Designing an antibody against a Polynucleobacter HPF/RaiA protein

The target is a ribosome-associated protein of the HPF/RaiA family from Polynucleobacter, possibly a single domain of it. The binder is an antibody Fv, made of heavy-chain and light-chain variable domains. All structures and binding effects here are predicted by computer, and none is measured in a laboratory.

Target: MNLVLEAGGVIEPEFKVFVQNRVQFSLKKLFWLVHKIKVKYSVEVHSRTACNQICSIEIQTVNCRPIEVSITAKDQRTALEMGLRKIHKLLQKTFHQSQQYGRISRRILR

Starting design: VH: EVQLQQSGPELVQPGASVKISCKTSGYTITLRATHWVKQSHGKSLEWIGGIMPLFDATSYKQSFKDKATLTVDKSSSTAYMELNSLTSEDSAVYYCATGIGDYWGQGTLVTVSA VL: DILLTQSPAILSVSPGERVSFSCRASQSVLSGLHWFQQRINGSPRLLIEYASRLQSGIPSRFSGSGSGTDFTLTINSVESEDIADYYCQQSLQRPMTFGSGTKLEIK

Folding the sequences together gives this model.
């Protein structure tokens, strides 16, 4: 697995650590399904509200099916939390499908 | 530039242990899985195991669970593999690699004398 | 464990020829199949990831195709520097496994 963090501007070291910790917590039981995760931040230029922080999370899974979510929120931390929650649900769905197509053992899925 | 630099060749006696190092640069070692691969004398490659420090996770091929121990030292950006109770069948070139094998170390030759 | 069978064991061709390497999996690996080159005294080098995605820095004469159980690596016009062993590897299931390899020889 490879974790990549991108942004259009400077990212504070403390925020990088925050992203890593949140990814670790959210994917603790599912990371074996993931070959790459990319977290990308941007700002929505045309927003009339303070809700203009965009967090895009792209995942390359073990079966080469890309999973991508994009969340707009008032701040980067909120956008990340919402994005990771959606990613966790989508990864759990992938795990359940893998279990159904052959009752794959946990050793095989690791 | 991503680089993996392995420790040098080892000539060891049967029953001994060896610890191979894989010093990494150009990325953060805790954010990528490190895999270890065995290649016996001009033959195919065999996955030994992998370590992903972000998740405090280590996995092994079943045949290597009692043979190999994988660790990472974050402060030196170095991954390690220790092989114990060496026999002549452990004589091989050992590689460290990142991710799905996008970067590889140069290999470490281990020779177990008869 | 997923067995990867590579054929033939040795390919001998002239420079400029088109060559294809076969890899067959004992069960479906979807697109989780990768191709590596290993020159004499060298480390493995990733050529193709996920069956068909050319790795950055690899010449465009290399290509990959297939899904499920049958996979092909192709060199459009073989060059002398392509003398090497070629391996397929699956990463869908652990343990990750490699094929036995195909040696490319150039006349």

The site spans the target's first three residues, a helical stretch from Gln20 to Phe31, and a strand-and-loop patch containing His35 and Gln60 to Cys64. At the start, the heavy chain covers the N-terminus, the helix and His35, while the light chain meets the patch. Numbering runs sequentially along each chain and follows no antibody scheme. Each design is built on the best design so far and compared with it.

1. What does heavy-chain L54V do? Leu54, in CDR-H2, rests against Gln24 on the target's helix. Result: The predicted effect is strongly negative, and the starting design stays. The complex has no reliable pose, so new contacts cannot be read. Valine is shorter and branches nearer the backbone, which suggests that this spot depends on leucine's particular shape.

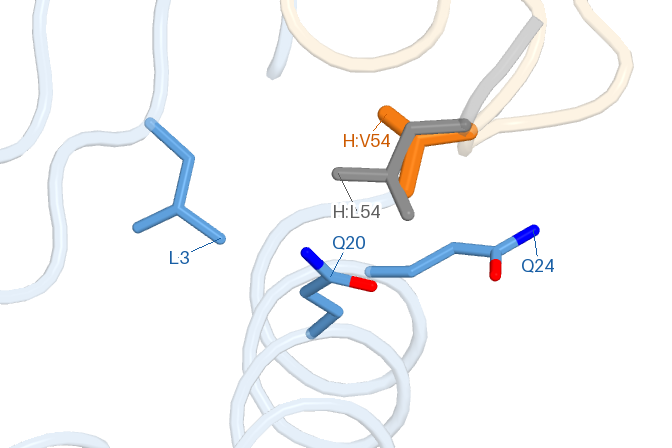
Heavy-chain L54V near target Leu3, Gln20 and Gln24, with the old side chain gray, the new one orange and target residues blue. Here and below, any dashes link polar atoms that lie close in one sampled model; some don't hold up in repeat predictions, and the text doesn't count them.

2. How do heavy-chain L54Y and light-chain G32D fare together? Leu54 lies on target Gln24, and Gly32, in CDR-L1, grazes target Val62. Result: The pair has a large negative predicted effect and is dropped. Again the binding arrangement is uncertain. A bulky ring by the helix or a charge beside hydrophobic Val62 could be responsible, but the two cannot be separated.

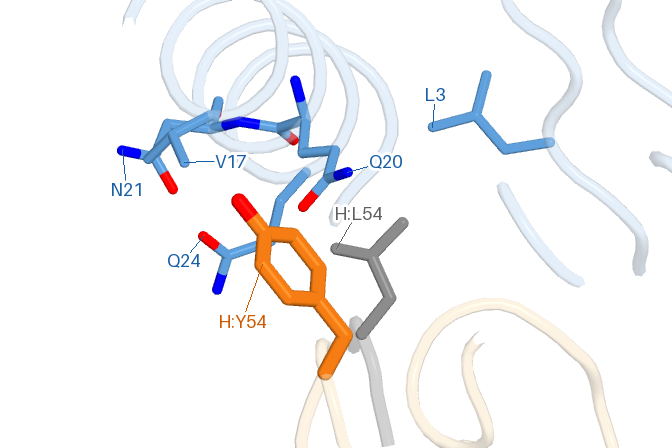
Heavy-chain L54Y laid onto the earlier design's pose, near target Gln20, Asn21 and Gln24.

3. What happens with heavy-chain G99E? Gly99, in CDR-H3, makes no lasting contact with the target. Result: The predicted effect is positive, and Glu99 is carried forward. It lies against target Met1 and Asn2. The longer, polar side chain probably fills space beside the N-terminus that glycine leaves empty.

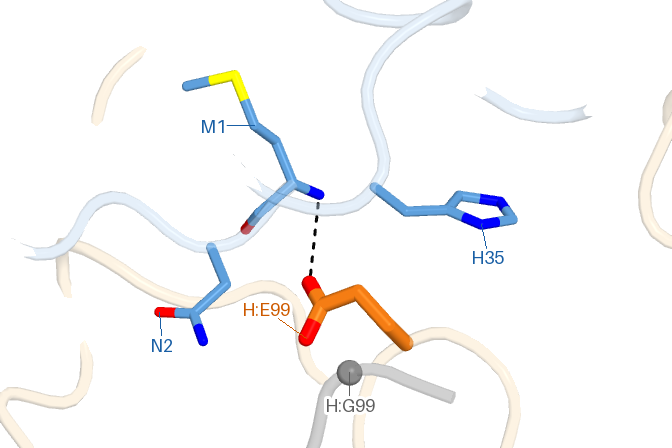
Heavy-chain G99E with target Met1, Asn2 and His35.

4. What follows from heavy-chain L31M with light-chain Y50F? Leu31, in CDR-H1, forms a backbone-to-backbone hydrogen bond with target Leu3 and touches Leu3 and Gln20. Tyr50, in CDR-L2, now hydrogen-bonds to target His35 and the Thr61 backbone, and lies against His35, Asn63 and Cys64. Result: Neither mutation is kept, as the predicted effect is strongly negative. No dependable pose emerges. One mutation reshapes a hydrophobic contact and the other removes a hydroxyl, and their shares are unknown.

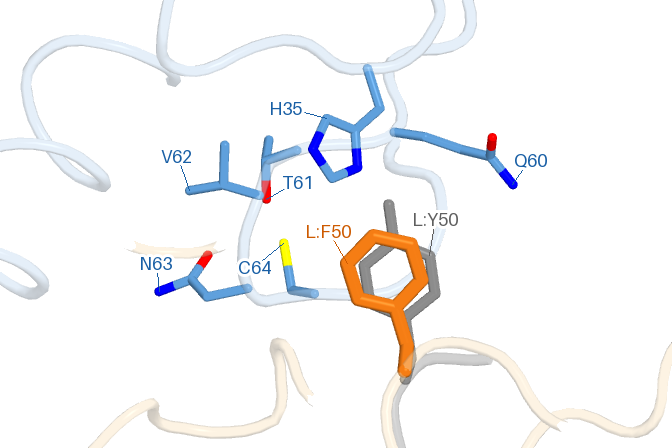
Light-chain Y50F laid onto the earlier design's pose, beside target His35 and Gln60 to Cys64.

5. How does light-chain Y50V fare? Tyr50 spans target His35, Thr61, Asn63 and Cys64. Result: The predicted effect is negative by a wide margin, and Tyr50 stays. The pose is too uncertain to supply an explanation. Valine lacks a hydroxyl and branches close to the backbone, and either feature may suit this fairly polar patch poorly.

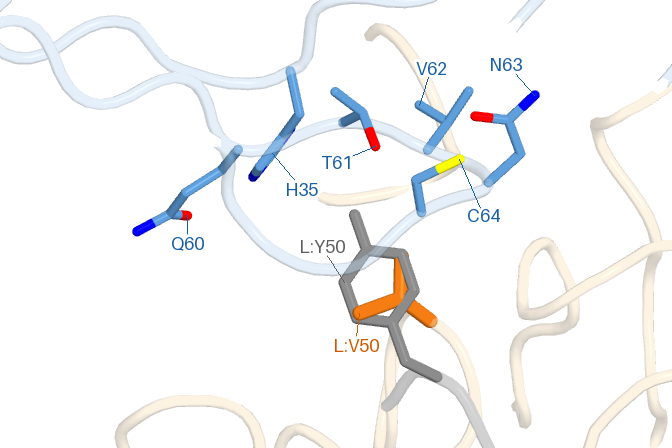
Light-chain Y50V beside target His35 and Gln60 to Cys64.

6. What does heavy-chain L31N do? Leu31 pairs its backbone with target Leu3 and leans on Leu3 and Gln20. Result: This design is set aside, with a strongly negative predicted effect and no trustworthy pose. Asparagine is close to leucine in size but polar, so it probably makes a poor partner for the hydrophobic side chain of Leu3.

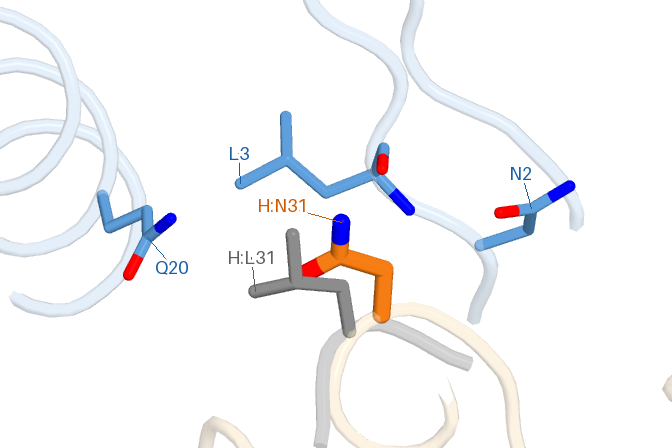
Heavy-chain L31N laid onto the earlier design's pose, near target Asn2, Leu3 and Gln20.

7. What comes of heavy-chain S59K with light-chain Y50S? Ser59, in CDR-H2, has no regular target contact, while Tyr50 hydrogen-bonds to target His35 and the Thr61 backbone and touches Asn63 and Cys64. Result: The predicted effect is positive, and both mutations are carried forward. Lys59 lies on target Trp32, and Ser50 touches only Cys64. Target His35 now hydrogen-bonds to heavy-chain Glu99 and light-chain Ser91. Heavy-chain Met52 gains target Phe31, while Glu99 loses Asn2. Removing the ring may let other partners reach His35, but this design alone cannot assign the credit.

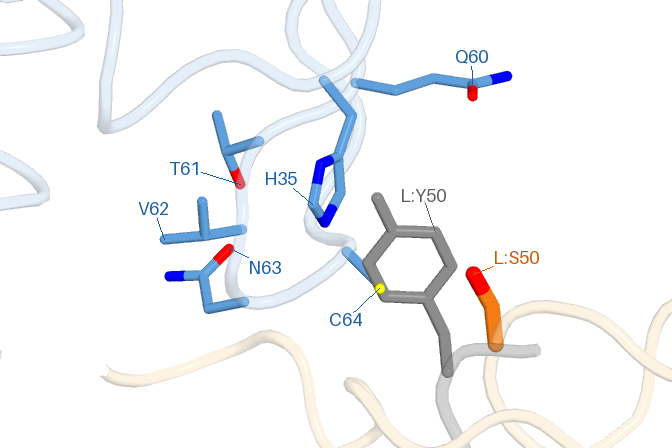
Light-chain Y50S beside target His35 and Gln60 to Cys64.

8. What is the effect of heavy-chain E99W? Glu99 now touches target Met1 and His35, hydrogen-bonding to the backbone of Met1 and to His35. Result: Glu99 stays, because the predicted effect is strongly negative. Trp99 touches His35 but makes neither bond, and heavy-chain Lys59 loses target Trp32. A new backbone hydrogen bond from light-chain Arg94 to target Arg107 does not compensate. Bulk seems a poor substitute for the polar bridge.

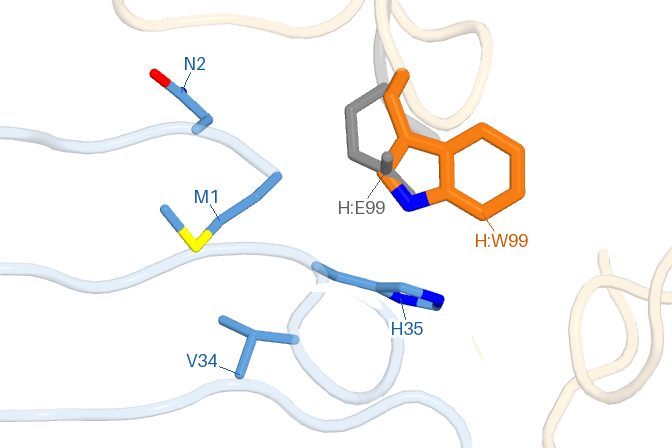
Heavy-chain E99W with target Met1, Asn2, Val34 and His35.

9. How does heavy-chain L31M fare alone? Leu31 still has its backbone bond to target Leu3 and its contacts with Leu3 and Gln20. Result: The predicted effect is negative, so Leu31 remains. Met31 keeps those interactions and adds target Lys16, and the heavy-chain Leu54 backbone gains a hydrogen bond to target Gln24. These contacts do not explain the loss, though flexible methionine may fit less snugly than leucine.

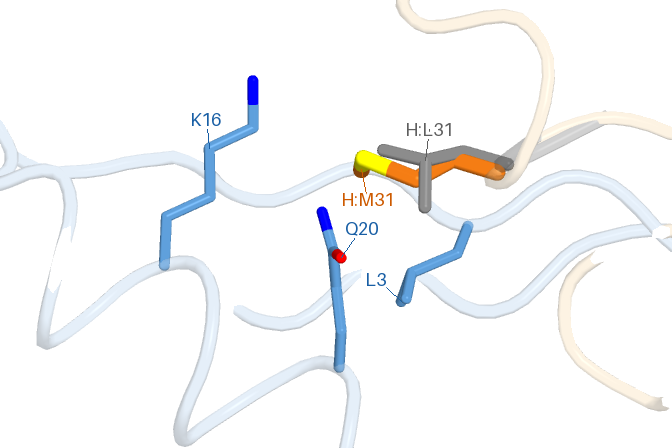
Heavy-chain L31M with target Leu3, Lys16 and Gln20.

10. What happens when heavy-chain K59S restores the original serine? Lys59 lies against target Trp32. Result: The reversal has a negative predicted effect, and Lys59 is retained. Ser59 has no lasting contact. This isolates a contribution from lysine, probably because its long chain and positive charge both suit an aromatic ring. It does not show whether light-chain Y50S helps on its own.

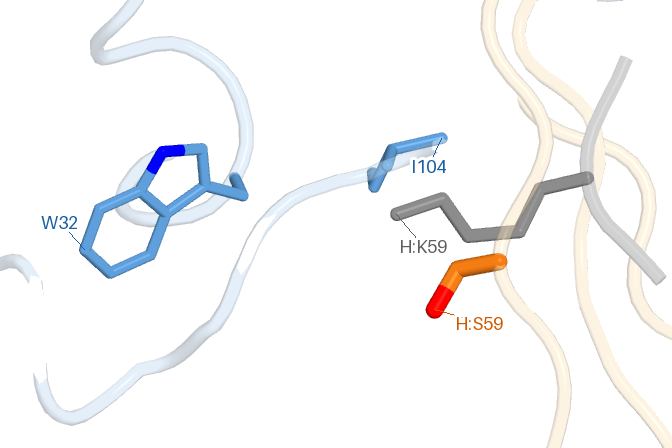
Heavy-chain K59S with target Trp32 and Ile104.

11. What does light-chain L30Y do? Leu30, in CDR-L1, rests on target Asn63. Result: Tyr30 joins the best design so far, with a positive predicted effect. Its partner is still Asn63, so no new contact accounts for the gain. A flat ring with a polar tip may cover this loop residue better than leucine does.

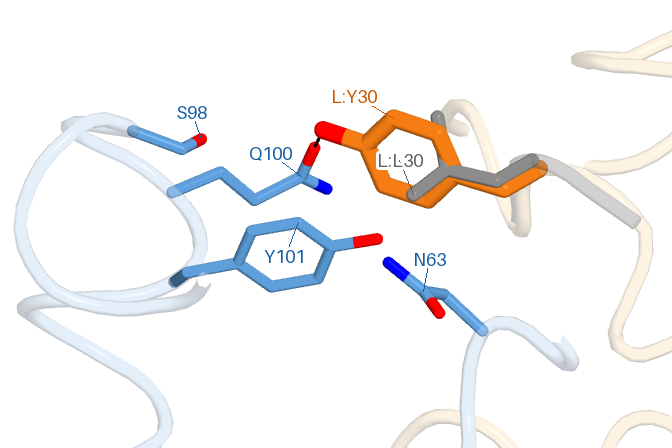
Light-chain L30Y with target Asn63, Ser98, Gln100 and Tyr101.

12. How does light-chain M96W fare? Met96, in CDR-L3, has no consistent contact with the target. Result: The predicted effect is roughly neutral, and Met96 stays. Trp96 only brushes target His35, and light-chain Leu92 loses a contact it has acquired with target Ile104. The ring appears to be tolerated without adding a useful interaction.

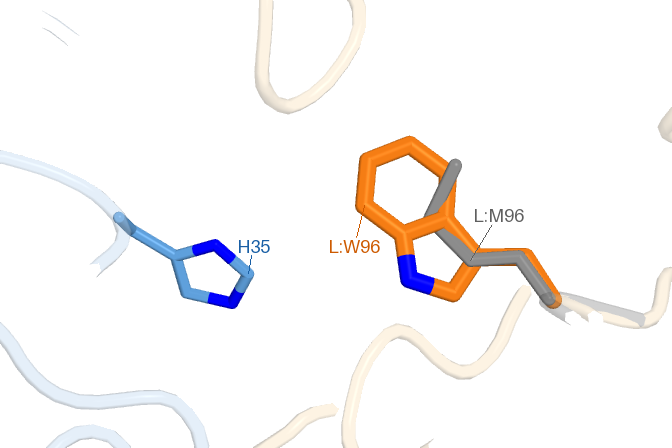
Light-chain M96W with target His35.

13. What follows from heavy-chain L54F? Leu54 now lies against both Gln20 and Gln24 of the target. Result: The predicted effect is strongly negative, and Leu54 is kept. Phe54 touches both glutamines, reaches target Met1 and Leu3, and makes a backbone hydrogen bond to Gln24. However, heavy-chain Glu99 no longer rests on Met1, and light-chain Leu92 loses target Ile104. The ring may crowd the N-terminus. With valine also faring badly, the position seems to need a close match in shape.

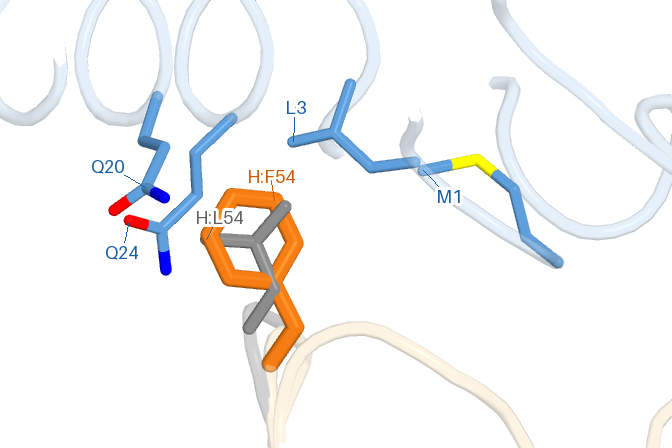
Heavy-chain L54F with target Met1, Leu3, Gln20 and Gln24.

14. What is the effect of heavy-chain A57I? Ala57, in CDR-H2, sits against target Phe31. Result: A large negative effect is predicted, so Ala57 stays. Ile57 touches the same ring, and the contacts offer no explanation. There may be room here for little more than a methyl group.

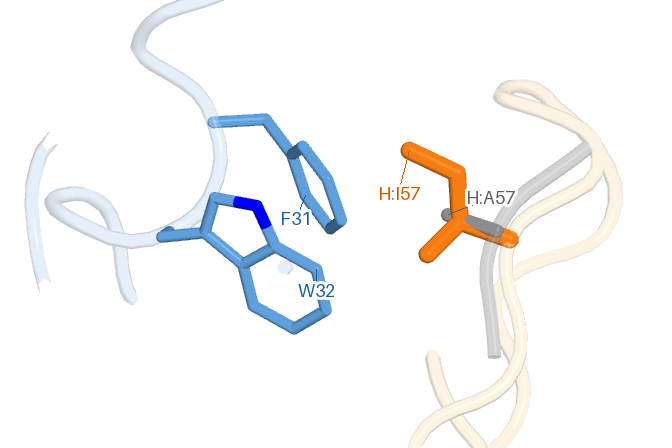
Heavy-chain A57I with target Phe31 and Trp32.

15. How do heavy-chain G50H and light-chain S50T fare together? Heavy-chain Gly50, in CDR-H2, skims target Trp32, and light-chain Ser50 touches target Cys64. Result: The predicted effect is negative, and both are dropped. His50 finds no stable contact, Thr50 keeps Cys64, and light-chain Leu92 loses target Ile104. Histidine's bulk or threonine's branch might be unwelcome, but neither is tested alone.

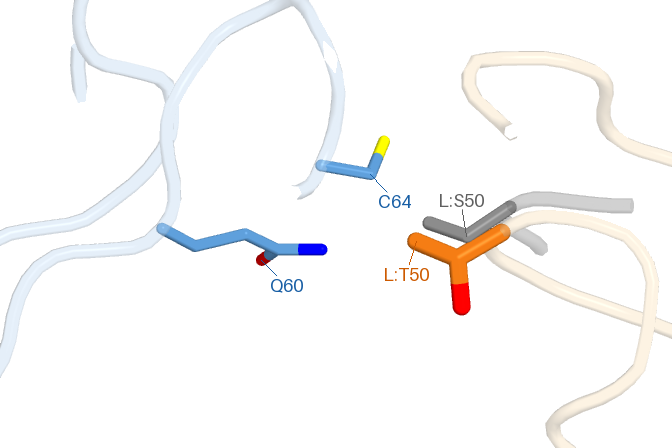
Light-chain S50T with target Gln60 and Cys64.

16. What does light-chain S31Y do? Ser31, in CDR-L1, makes only glancing contact with target Asn63 and Cys64. Result: The predicted effect is about neutral, so Ser31 remains. Tyr31 touches the same residues just as lightly, which suggests that this position lies at the edge of the interface.

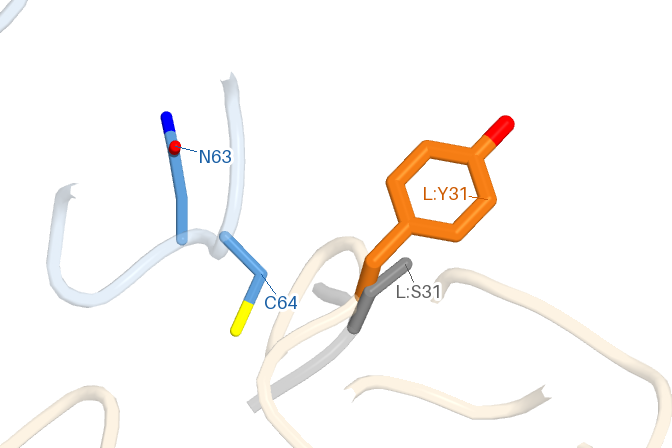
Light-chain S31Y with target Asn63 and Cys64.

17. What happens with light-chain S91Y? Ser91, in CDR-L3, hydrogen-bonds to target His35. Result: The predicted effect is strongly negative, and Ser91 stays. Tyr91 presses against His35 without the hydrogen bond, and light-chain Leu92 loses target Ile104. Tyrosine also has a hydroxyl, but probably holds it too far out to serve the same role.

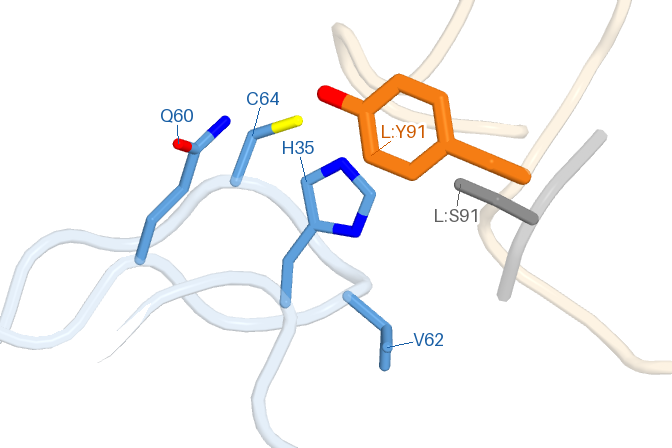
Light-chain S91Y with target His35, Gln60, Val62 and Cys64.

The best design overall is design 11, which carries heavy-chain S59K and G99E with light-chain L30Y and Y50S. It is predicted to bind far better than the starting design, and its interface is modelled with confidence.

Final design: VH: EVQLQQSGPELVQPGASVKISCKTSGYTITLRATHWVKQSHGKSLEWIGGIMPLFDATKYKQSFKDKATLTVDKSSSTAYMELNSLTSEDSAVYYCATEIGDYWGQGTLVTVSA VL: DILLTQSPAILSVSPGERVSFSCRASQSVYSGLHWFQQRINGSPRLLIESASRLQSGIPSRFSGSGSGTDFTLTINSVESEDIADYYCQQSLQRPMTFGSGTKLEIK

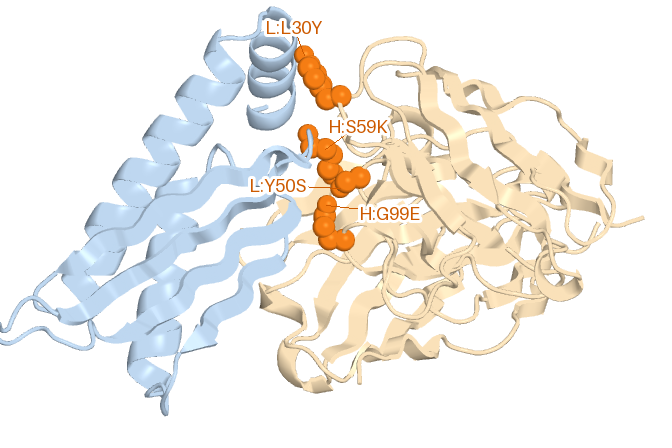
The whole final complex, with the target pale blue, the binder pale orange and the side chains that differ from the start as orange spheres.

What does this target want from a binder? At its N-terminus and helix, the predictions favor closely fitted hydrophobic side chains. Heavy-chain Leu31 and Ala33 pair their backbones with target Leu3 and Met1. Leucine is preferred at heavy-chain positions 31 and 54, and small alanine at 57, facing target Phe31. Heavy-chain Met52 and Phe55 also cover Met1 and Phe31, although neither is varied.

Around target His35, the predictions favor well-placed hydrogen-bonding groups: heavy-chain Glu99, which also reaches the Met1 backbone, and small light-chain Ser91. Serine at light-chain position 50 is compatible with this arrangement. Farther out, they favor long, positively charged heavy-chain Lys59 on target Trp32 and aromatic light-chain Tyr30 on target Asn63.

The predictions argue against large rings at heavy-chain 54 and 99 or light-chain 91, valine at heavy-chain 54 or light-chain 50, isoleucine at heavy-chain 57, and asparagine or methionine at heavy-chain 31. Rings at light-chain 31 and 96 bring no clear gain. Touching more target residues is not enough, and the favored designs preserve both the close fit along the helix and the hydrogen bonds to His35.